This handout follows one small designed protein, a binder of 87 residues, as substitutions are tried on it in turn. Its target is an NmrA-like domain-containing protein from the fungal family Mycosphaerellaceae. Everything here, structures and binding outcomes alike, is computed: none of these proteins has been made or tested in a laboratory.

Target sequence: MASSGDAATQWLDDDTRVDVYALFVLDAGVTHAMVEEVIAKNEDDEDYYLWLADSYDKLPEIDEEQRTVGTVPPVDASWQSPFIGKTIQEAAEFVQNAPKPLCKVFFAVLEKGRYEKDNKVTICKIVHGEVQAIPCTTEDVTNHLLGHDRDTWEESFRRWREEGVGL

Starting binder sequence: MESREEEVERILRGQLEKDGIREQIDYIYERGNFEFIDALVRAAREKSEEDLEFGFRFRRFLVRVLRSKKVYEKFKGNKGLREYLAS

Computed backbone of the complex, before any changes:
Amino acid sequence: MASSGDAATQWLDDDTRVDVYALFVLDAGVTHAMVEEVIAKNEDDEDYYLWLADSYDKLPEIDEEQRTVGTVPPVDASWQSPFIGKTIQEAAEFVQNAPKPLCKVFFAVLEKGRYEKDNKVTICKIVHGEVQAIPCTTEDVTNHLLGHDRDTWEESFRRWREEGVGL
Amino acid sequence: MESREEEVERILRGQLEKDGIREQIDYIYERGNFEFIDALVRAAREKSEEDLEFGFRFRRFLVRVLRSKKVYEKFKGNKGLREYLAS
């Protein structure tokens, strides 16, 4: 079957069962409070799937006996995103070159305006080196990072592109 | 004790998702076997063909419980499950 090799099927390659997903801050206007809100709204019974994007050496270690956990609030008050001023395509390049346990297909971008105006965070999928992006209701971000295969993503992206309907 | 068919239908309706992930993991680990998983993914595949949102939610459910080492080790050899997740 020529189905997707997307994030959801990554668990089939044992070492990716416990992936985390990058949450990028590209704009200096995003506050620590917004970051903490997004992460907290996506907490899943003490599981944290979102990793606040930083240098690769900040990625959690893989522990095959325990679940890998992304960023756990609170975020250090002195933390600053190393991606301020970068583009979504540059974020995608970071993700594609990342070591385990960072998922190489899906990531999220927190944008001040979209978050404050619409309660949305942008979900990105890397497809053949290009980024496809859909705004997603904040509370559902990890549901969509974990749950899409190729067909469900393609239909969601079509709805967004053609009808303006996000996630 | 509910029947296998009732268990499958309850899971497909998302009722188990109202519990915390630890309870979901324990349920699938303790109650599941290869025959149950085969029945579950077969029914889910059929429903997913008619309901895109169901397919997305059910796939998420499976991925979440399979992040548990004990669930993964118990079911990783199940051909139906692997085919479903690879599709």

The starting design lays its fourth helix along the target, with helices 2, 5 and 6 adding contacts at the edges. At one end of helix 4, Phe56 and Arg59 rest on the target's His144, Gly147, His148 and Asp149. In the middle, Arg60 and Arg64 form salt bridges with the target's Asp44, and Val63 touches Leu146. At the far end, the binder's Arg67 grips the backbone of the target's Arg17, Val18 and Asp19. Helix 2 brings Ile21 and Arg22 to the acidic stretch around Asp45 and Asp47, while Tyr72 and Leu85 cover Trp11. The target surface is thus a mixture: many acidic residues, with greasy patches between them.

Each variant below is compared with the baseline, meaning the best design so far. Try answering each question before reading on.

What is the expected affinity change for the Ser68 to Phe variant?

Result: A decrease, by prediction, so the baseline stays as it is. Ser68 sits in a loop just after helix 4 and makes only slight contact with the target's Arg17. Phe68 lies against the target's Arg67 instead. Meanwhile the binder's own Arg67 lets go of the Arg17 backbone and of Val18, and pairs with Asp47. The disturbed grip of that arginine probably costs more than the new ring brings.

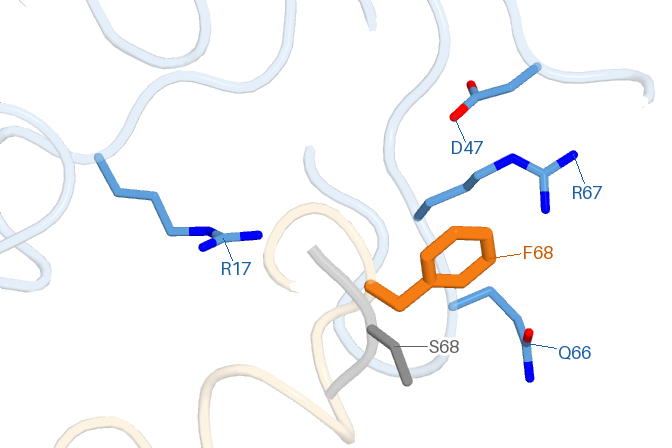
Ser68 to Phe in close-up, with the old side chain gray, the new one orange, and target residues Arg17, Asp47, Gln66 and Arg67 blue. In every panel, a dashed line is a polar contact in that particular model; a bond that most other predictions lack is treated as absent in the text.

Give a verdict on Phe56 to Ile: tighter, looser, or same predicted binding?

Result: Tighter, the model predicts, and Ile56 joins the baseline. On helix 4, Phe56 rests on the target's His144, Gly147 and His148. Ile56 keeps all three and adds Asn143 and Thr152. Elsewhere, Tyr72 loses its contact with Asp14, but two pairs of like charges also move apart: Lys69 from Arg17, and Glu73 from Asp14. A compact greasy side chain probably suits this spot better than a bulky ring.

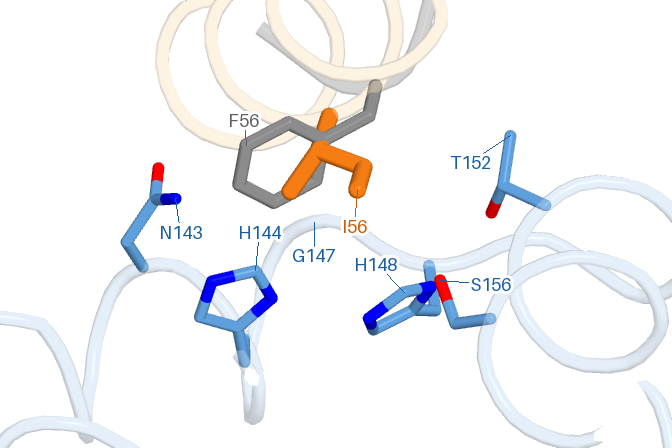
Phe56 to Ile beside target residues Asn143, His144, Gly147, His148, Thr152 and Ser156.

If Ile21 to Leu, Arg22 to Gly, Val63 to Phe and Arg67 to Val were made together, would predicted binding to the target suffer?

Result: Yes, binding is predicted to suffer badly, and the baseline is kept. In it, Ile21 touches Asp45, Val63 touches Leu146, and the binder's Arg67 holds the backbone of Asp19 and Thr68 while lying against Asp19 and Tyr49. Arg22 sits near the target's Arg67, a like charge. The variant gives no dependable pose, so its new contacts can't be read. Removing two positive charges near an acidic surface may well hurt, but the four substitutions can't be separated.

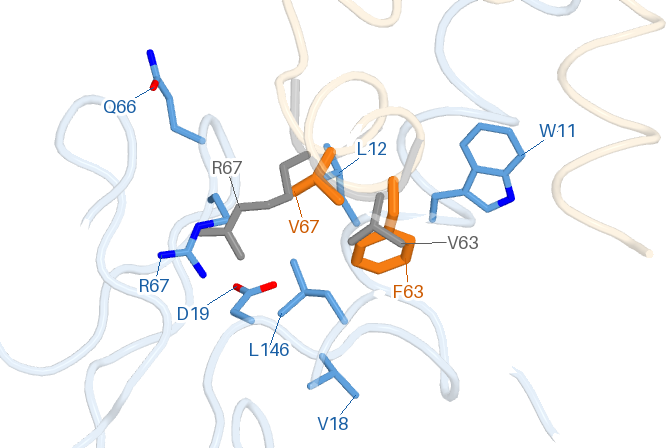
Arg67 to Val and Val63 to Phe, near target residues Trp11, Leu12, Val18, Asp19, Gln66, Arg67 and Leu146.

Claim: the Arg59 to Gln variant and the baseline are predicted to bind the target about equally. True or false?

Result: False; the variant is predicted to bind far worse, and Arg59 stays. On helix 4, Arg59 lies across Gly147, His148 and Asp149, and its side chain hydrogen-bonds to the backbone of His148. Gln59 keeps that hydrogen bond but packs only against Gly147. This is a single substitution, so the loss belongs to this position. The likely reason is that glutamine is shorter and carries no positive charge to set near Asp149.

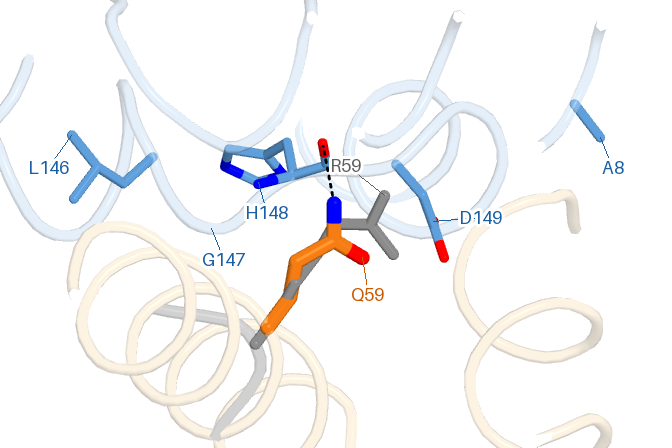
Arg59 to Gln, with target residues Ala8, Leu146, Gly147, His148 and Asp149.

In a hypothetical where the baseline acquires Arg59 to Ser and Arg64 to Asn, which direction would predicted binding move?

Result: Downward, and by a large margin, according to the prediction; neither substitution is kept. Arg59 has the contacts just described, and Arg64, further along helix 4, pairs with and lies against Asp44. The model can't place the variant reliably, so nothing certain can be said about what Ser59 and Asn64 touch. Both replacements are smaller and uncharged, which probably weakens the hold on this acidic surface, though their shares remain unknown.

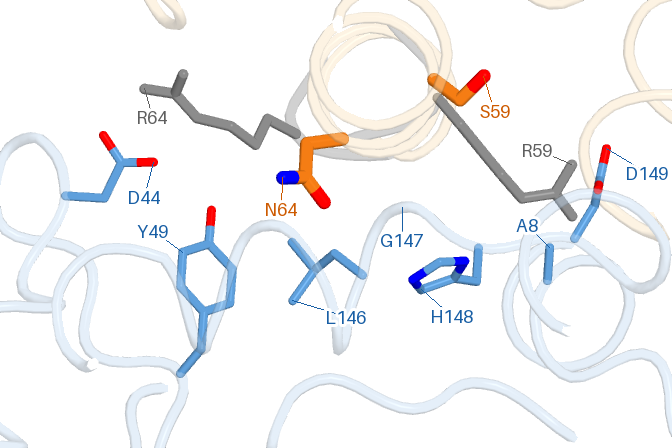
Arg59 to Ser and Arg64 to Asn, laid onto the earlier design's pose, near target residues Ala8, Asp44, Tyr49, Leu146, Gly147, His148 and Asp149.

What is the expected affinity change for the Leu62 to Pro variant?

Result: A decrease, and a large one, in the prediction; Leu62 remains. This residue lies within helix 4 but has no lasting contact with the target, so no lost contact of its own explains the drop. The variant's pose is also too uncertain to interpret. Proline is a poor fit inside a helix, so the damage probably comes through the helix that carries most of the interface.

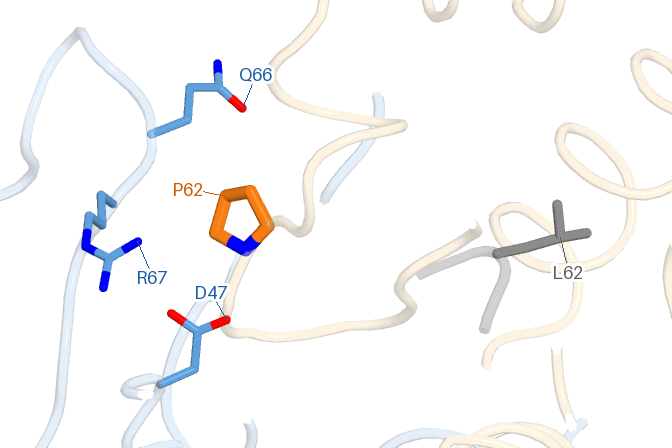
Leu62 to Pro, laid onto the earlier design's pose, near target residues Asp47, Gln66 and Arg67.

Give a verdict on Ile56 to Ala with Ala86 to Asn: tighter, looser, or same predicted binding?

Result: Looser, by a wide predicted margin, and the baseline doesn't change. Ile56 covers Asn143, His144, Gly147, His148 and Thr152, whereas Ala86, near the end of helix 6, has no steady target contact. No trustworthy pose emerges for the variant. Alanine is probably too small to cover what isoleucine covers, but Asn86 came along with it, so the loss can't be pinned on position 56 alone.

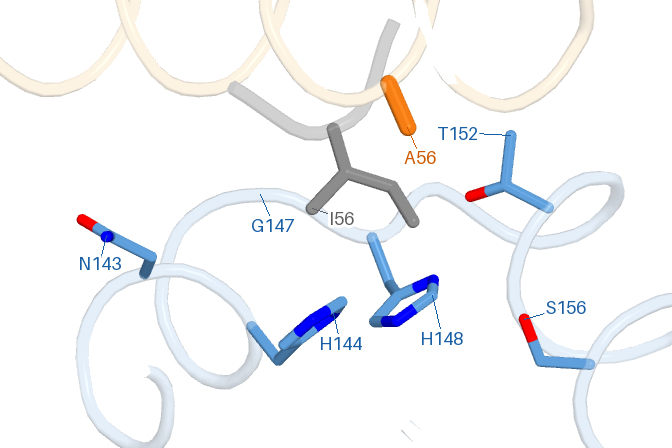
Ile56 to Ala, with target residues Asn143, His144, Gly147, His148, Thr152 and Ser156.

If Glu53 to Gln, Arg64 to His, Lys69 to Asn and Tyr72 to Trp were made together, would predicted binding suffer?

Result: Yes, binding is predicted to drop far below the baseline, which stands. There, Glu53 only grazes His144, Arg64 pairs with Asp44, and Lys69 lies against Glu65 and Gln66. Tyr72 packs against Leu12 and hydrogen-bonds to its backbone. The variant's placement is unclear, so its replacement contacts are unknown. Weakening positive charge at 64 and 69, both beside acidic residues, is a plausible cause, but the set can't be untangled.

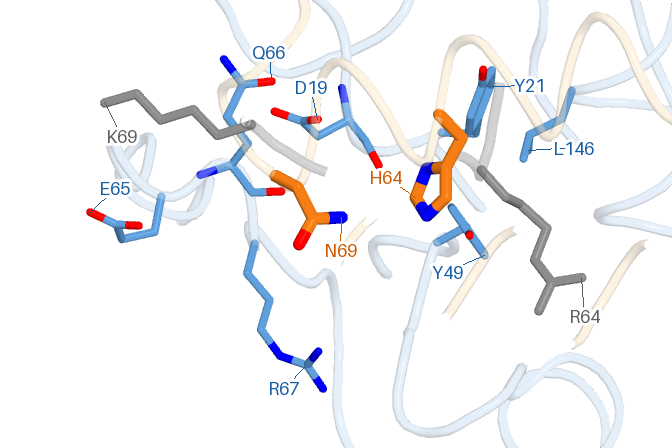
Arg64 to His and Lys69 to Asn, laid onto the earlier design's pose, near target residues Asp19, Tyr21, Tyr49, Glu65, Gln66, Arg67 and Leu146.

Claim: the variant with Glu23 to Ala, Arg64 to Lys, Ser68 to Tyr and Tyr72 to Arg is predicted to bind about as well as the baseline. True or false?

Result: False; the variant is predicted to bind better, and all four substitutions carry forward. Residue 23 has no steady target contact before or after. Lys64 keeps the salt bridge with Asp44. Tyr68 packs against the target's Arg67 and hydrogen-bonds to it. Arg72 gives up Tyr72's contacts with Leu12 for a salt bridge with Asp14, though it also sits near Arg17, a like charge. The added positive charge facing Asp14 may help, but no single substitution can claim the gain.

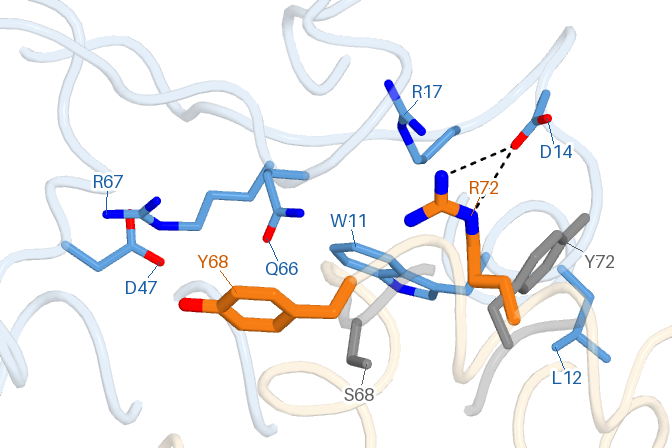
Tyr72 to Arg and Ser68 to Tyr, with target residues Trp11, Leu12, Asp14, Arg17, Asp47, Gln66 and Arg67.

In a hypothetical where the baseline acquires Arg59 to Gln, Leu66 to Pro, Leu85 to Val and Ser87 to Thr, which direction would predicted binding move?

Result: Sharply downward in the prediction, so none of the four is kept. Gln59 holds only Gly147, losing His148 and Asp149. Pro66 and Val85 both shift from Leu12 to Trp11. Thr87 loses the backbone-to-backbone hydrogen bond that Ser87 makes with the target's Arg150. Gln59 has already done badly alone, so it probably contributes here; what the other three add is unresolved.

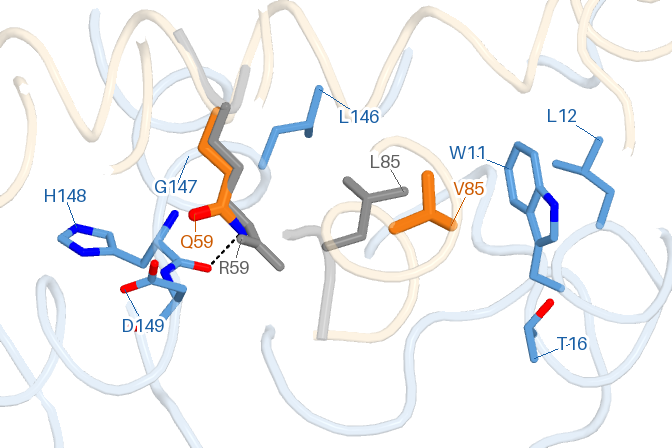
Arg59 to Gln and Leu85 to Val, with target residues Trp11, Leu12, Thr16, Leu146, Gly147, His148 and Asp149.

What is the expected affinity change for the variant with Ile56 to Leu, Arg59 to Ser, Arg82 to Trp and Leu85 to Ala?

Result: A large decrease, the model suggests, and the baseline is retained. It has Ile56 and Arg59 on the 143 to 152 stretch of the target, Arg82 in a salt bridge with Asp13, and Leu85 against Leu12. The variant has no pose firm enough to show what replaces these. Losing positive charge at both 59 and 82 is a likely handicap, but the individual effects, including that of Leu56, stay hidden.

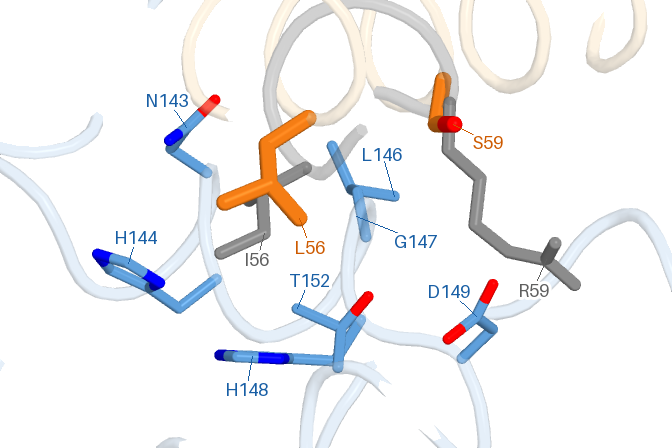
Ile56 to Leu and Arg59 to Ser, with target residues Asn143, His144, Leu146, Gly147, His148, Asp149 and Thr152.

Give a verdict on Arg60 to Ala with Ser87 to Arg: tighter, looser, or same predicted binding?

Result: Tighter, by prediction, and both substitutions enter the baseline. Ala60 gives up the salt bridge with Asp44 but still packs against Asn143 and Leu146. Arg87 loses the backbone hydrogen bond to Arg150 and lies against Asp149. On helix 2, Ile21 now makes its backbone hydrogen bond to Asp44, while Arg22 makes one to Asp45. Placing positive Arg87 by acidic Asp149 is probably favorable, though the pair can't be credited separately.

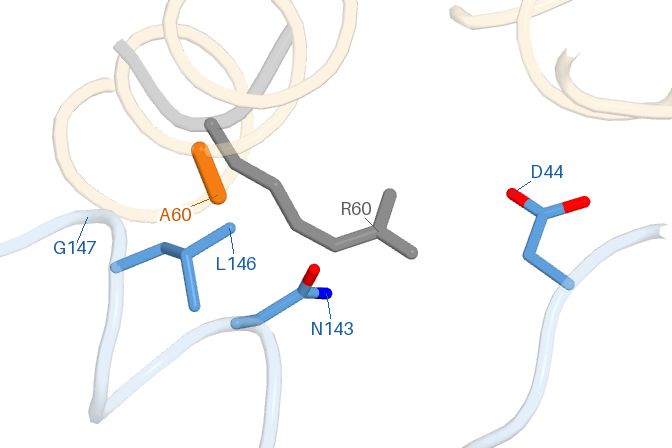
Arg60 to Ala, with target residues Asp44, Asn143, Leu146 and Gly147.

If Ile21 to Pro were made, would predicted binding to the target suffer?

Result: Yes, binding is predicted to be worse, and Ile21 is kept. Pro21 still packs against Asp44 and Asp45, but the backbone hydrogen bond to Asp44 is gone. Farther away, Arg82 loses its salt bridge with Asp13. The missing backbone bond is the likeliest local cause, since the packing at this position survives.

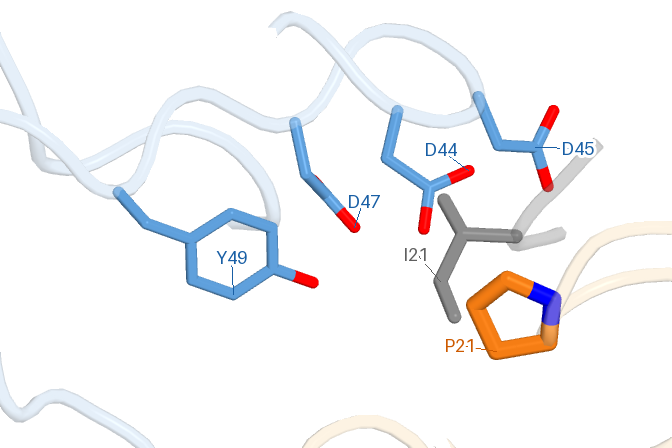
Ile21 to Pro, with target residues Asp44, Asp45, Asp47 and Tyr49.

Claim: the variant with Arg59 to Lys, Leu62 to Phe, Leu66 to Gln and Arg87 to Lys is predicted to match the baseline. True or false?

Result: False; the variant is predicted to bind worse, and the baseline holds. Lys59 touches only Gly147, where Arg59 also covers His148 and Asp149. Phe62, like Leu62, has no steady target contact. Gln66 reaches both Trp11 and Leu12, Lys87 stays on Asp149, and Leu52 loses Arg159. Lysine keeps the charge at 59 but not the coverage, which may matter, though four changes arrive together.

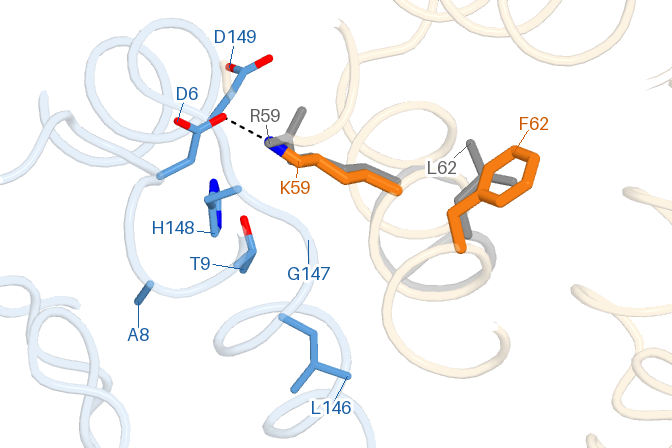
Arg59 to Lys and Leu62 to Phe, with target residues Asp6, Ala8, Thr9, Leu146, Gly147, His148 and Asp149.

In a hypothetical where the baseline acquires Leu52 to Val, Ile56 to Glu, Ala60 to Val and Leu66 to Ile, which direction would predicted binding move?

Result: Downward, and far, in the prediction; all four are dropped. Val52 loses Leu52's contacts with Thr152, Glu155 and Arg159. Glu56 only brushes His144, where Ile56 packs broadly. Val60 matches Ala60's contacts, and Ile66 adds Trp11 to Leu12. Putting a charged side chain where a greasy one packs is a probable cause, but the smaller Val52 may share the blame.

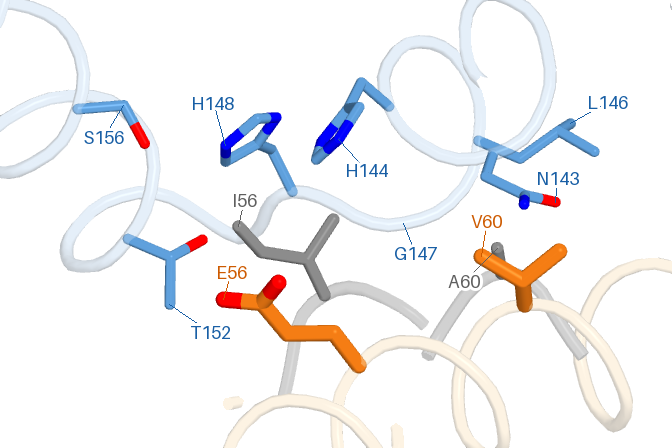
Ile56 to Glu and Ala60 to Val, with target residues Asn143, His144, Leu146, Gly147, His148, Thr152 and Ser156.

What is the expected affinity change for the variant with Ile21 to Pro and Phe36 to Leu?

Result: A decrease, according to the model, so neither is adopted. Pro21 again keeps its packing on Asp44 and Asp45 and loses the backbone hydrogen bond. Residue 36, on helix 3, has no steady target contact in either form. Arg22 gains a salt bridge with Asp45, but the binder's Arg67 loses its hold on the Thr68 backbone. Proline's cost at 21 probably recurs; any effect of Leu36 is unclear.

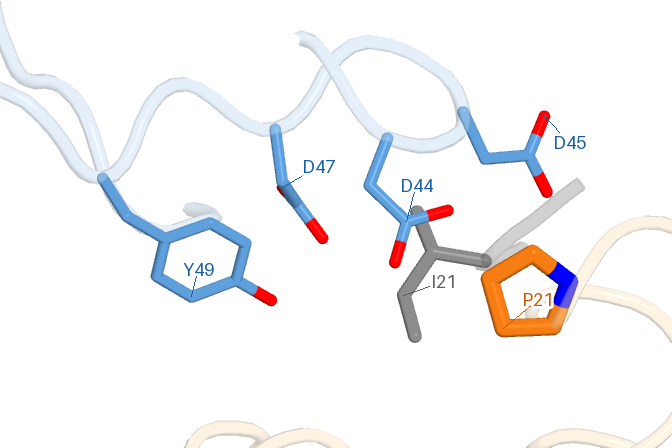
Ile21 to Pro, from the variant that also has Phe36 to Leu, with target residues Asp44, Asp45, Asp47 and Tyr49.

Give a verdict on Ile21 to Lys with Leu85 to Gln: tighter, looser, or same predicted binding?

Result: Looser, by prediction, and the baseline is unchanged. Lys21 packs against Asp44 and Asp45 and gains a salt bridge with Asp47, but the backbone hydrogen bond to Asp44 disappears. Gln85 touches Thr9, Gln10, Trp11 and Leu12, and its side chain hydrogen-bonds to the backbone of Trp11 and Leu12. On contacts alone this looks like a gain, so they don't really explain the result.

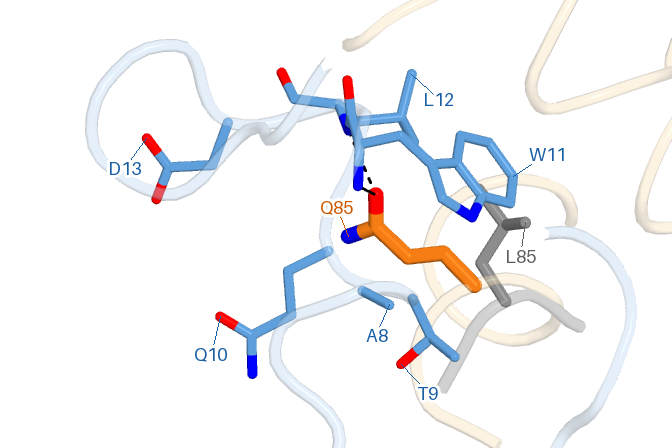
Leu85 to Gln, with target residues Ala8, Thr9, Gln10, Trp11, Leu12 and Asp13.

The best design overall is therefore the one carrying Glu23 to Ala, Phe56 to Ile, Arg60 to Ala, Arg64 to Lys, Ser68 to Tyr, Tyr72 to Arg and Ser87 to Arg. It is predicted to bind far better than the starting design.

Final binder sequence: MESREEEVERILRGQLEKDGIRAQIDYIYERGNFEFIDALVRAAREKSEEDLEFGIRFRAFLVKVLRYKKVREKFKGNKGLREYLAR

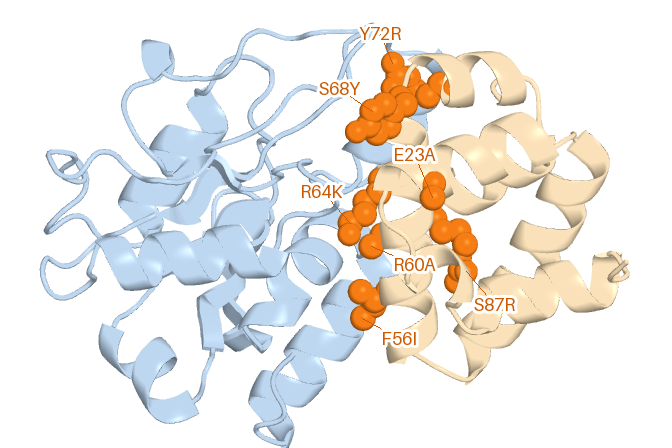
The whole final complex, target pale blue and binder pale orange, with side chains that differ from the start shown as orange spheres.

What does this target want from a binder? The predictions favor an intact helix 4 with a compact greasy residue at 56: isoleucine beats phenylalanine in a direct comparison, while alanine, leucine and glutamate appear only in losing combinations. Position 59 favors arginine. Glutamine fails there alone, and serine and lysine fail in company. At 21, isoleucine with its backbone hydrogen bond to Asp44 looks valuable, since proline loses both that bond and predicted affinity.

Other lessons are softer. Leucines at 52, 66 and 85 cover Thr152, Glu155, Arg159, Trp11 and Leu12, and every set that replaces any of them does worse, though never with one changed alone. Positive side chains at 64, 67, 82 and 87 suit the acidic neighborhood, and arginine at 72 belongs to a winning set. More charge isn't always needed, however: alanine at 60 also arrives with a gain. At 68, tyrosine comes with improvement, whereas phenylalanine alone does not. The things to avoid are proline within helix 4, negative charge at 56, and trimming arginine at 59. A longer list of contacts, as the Lys21 and Gln85 pair shows, doesn't guarantee a better prediction.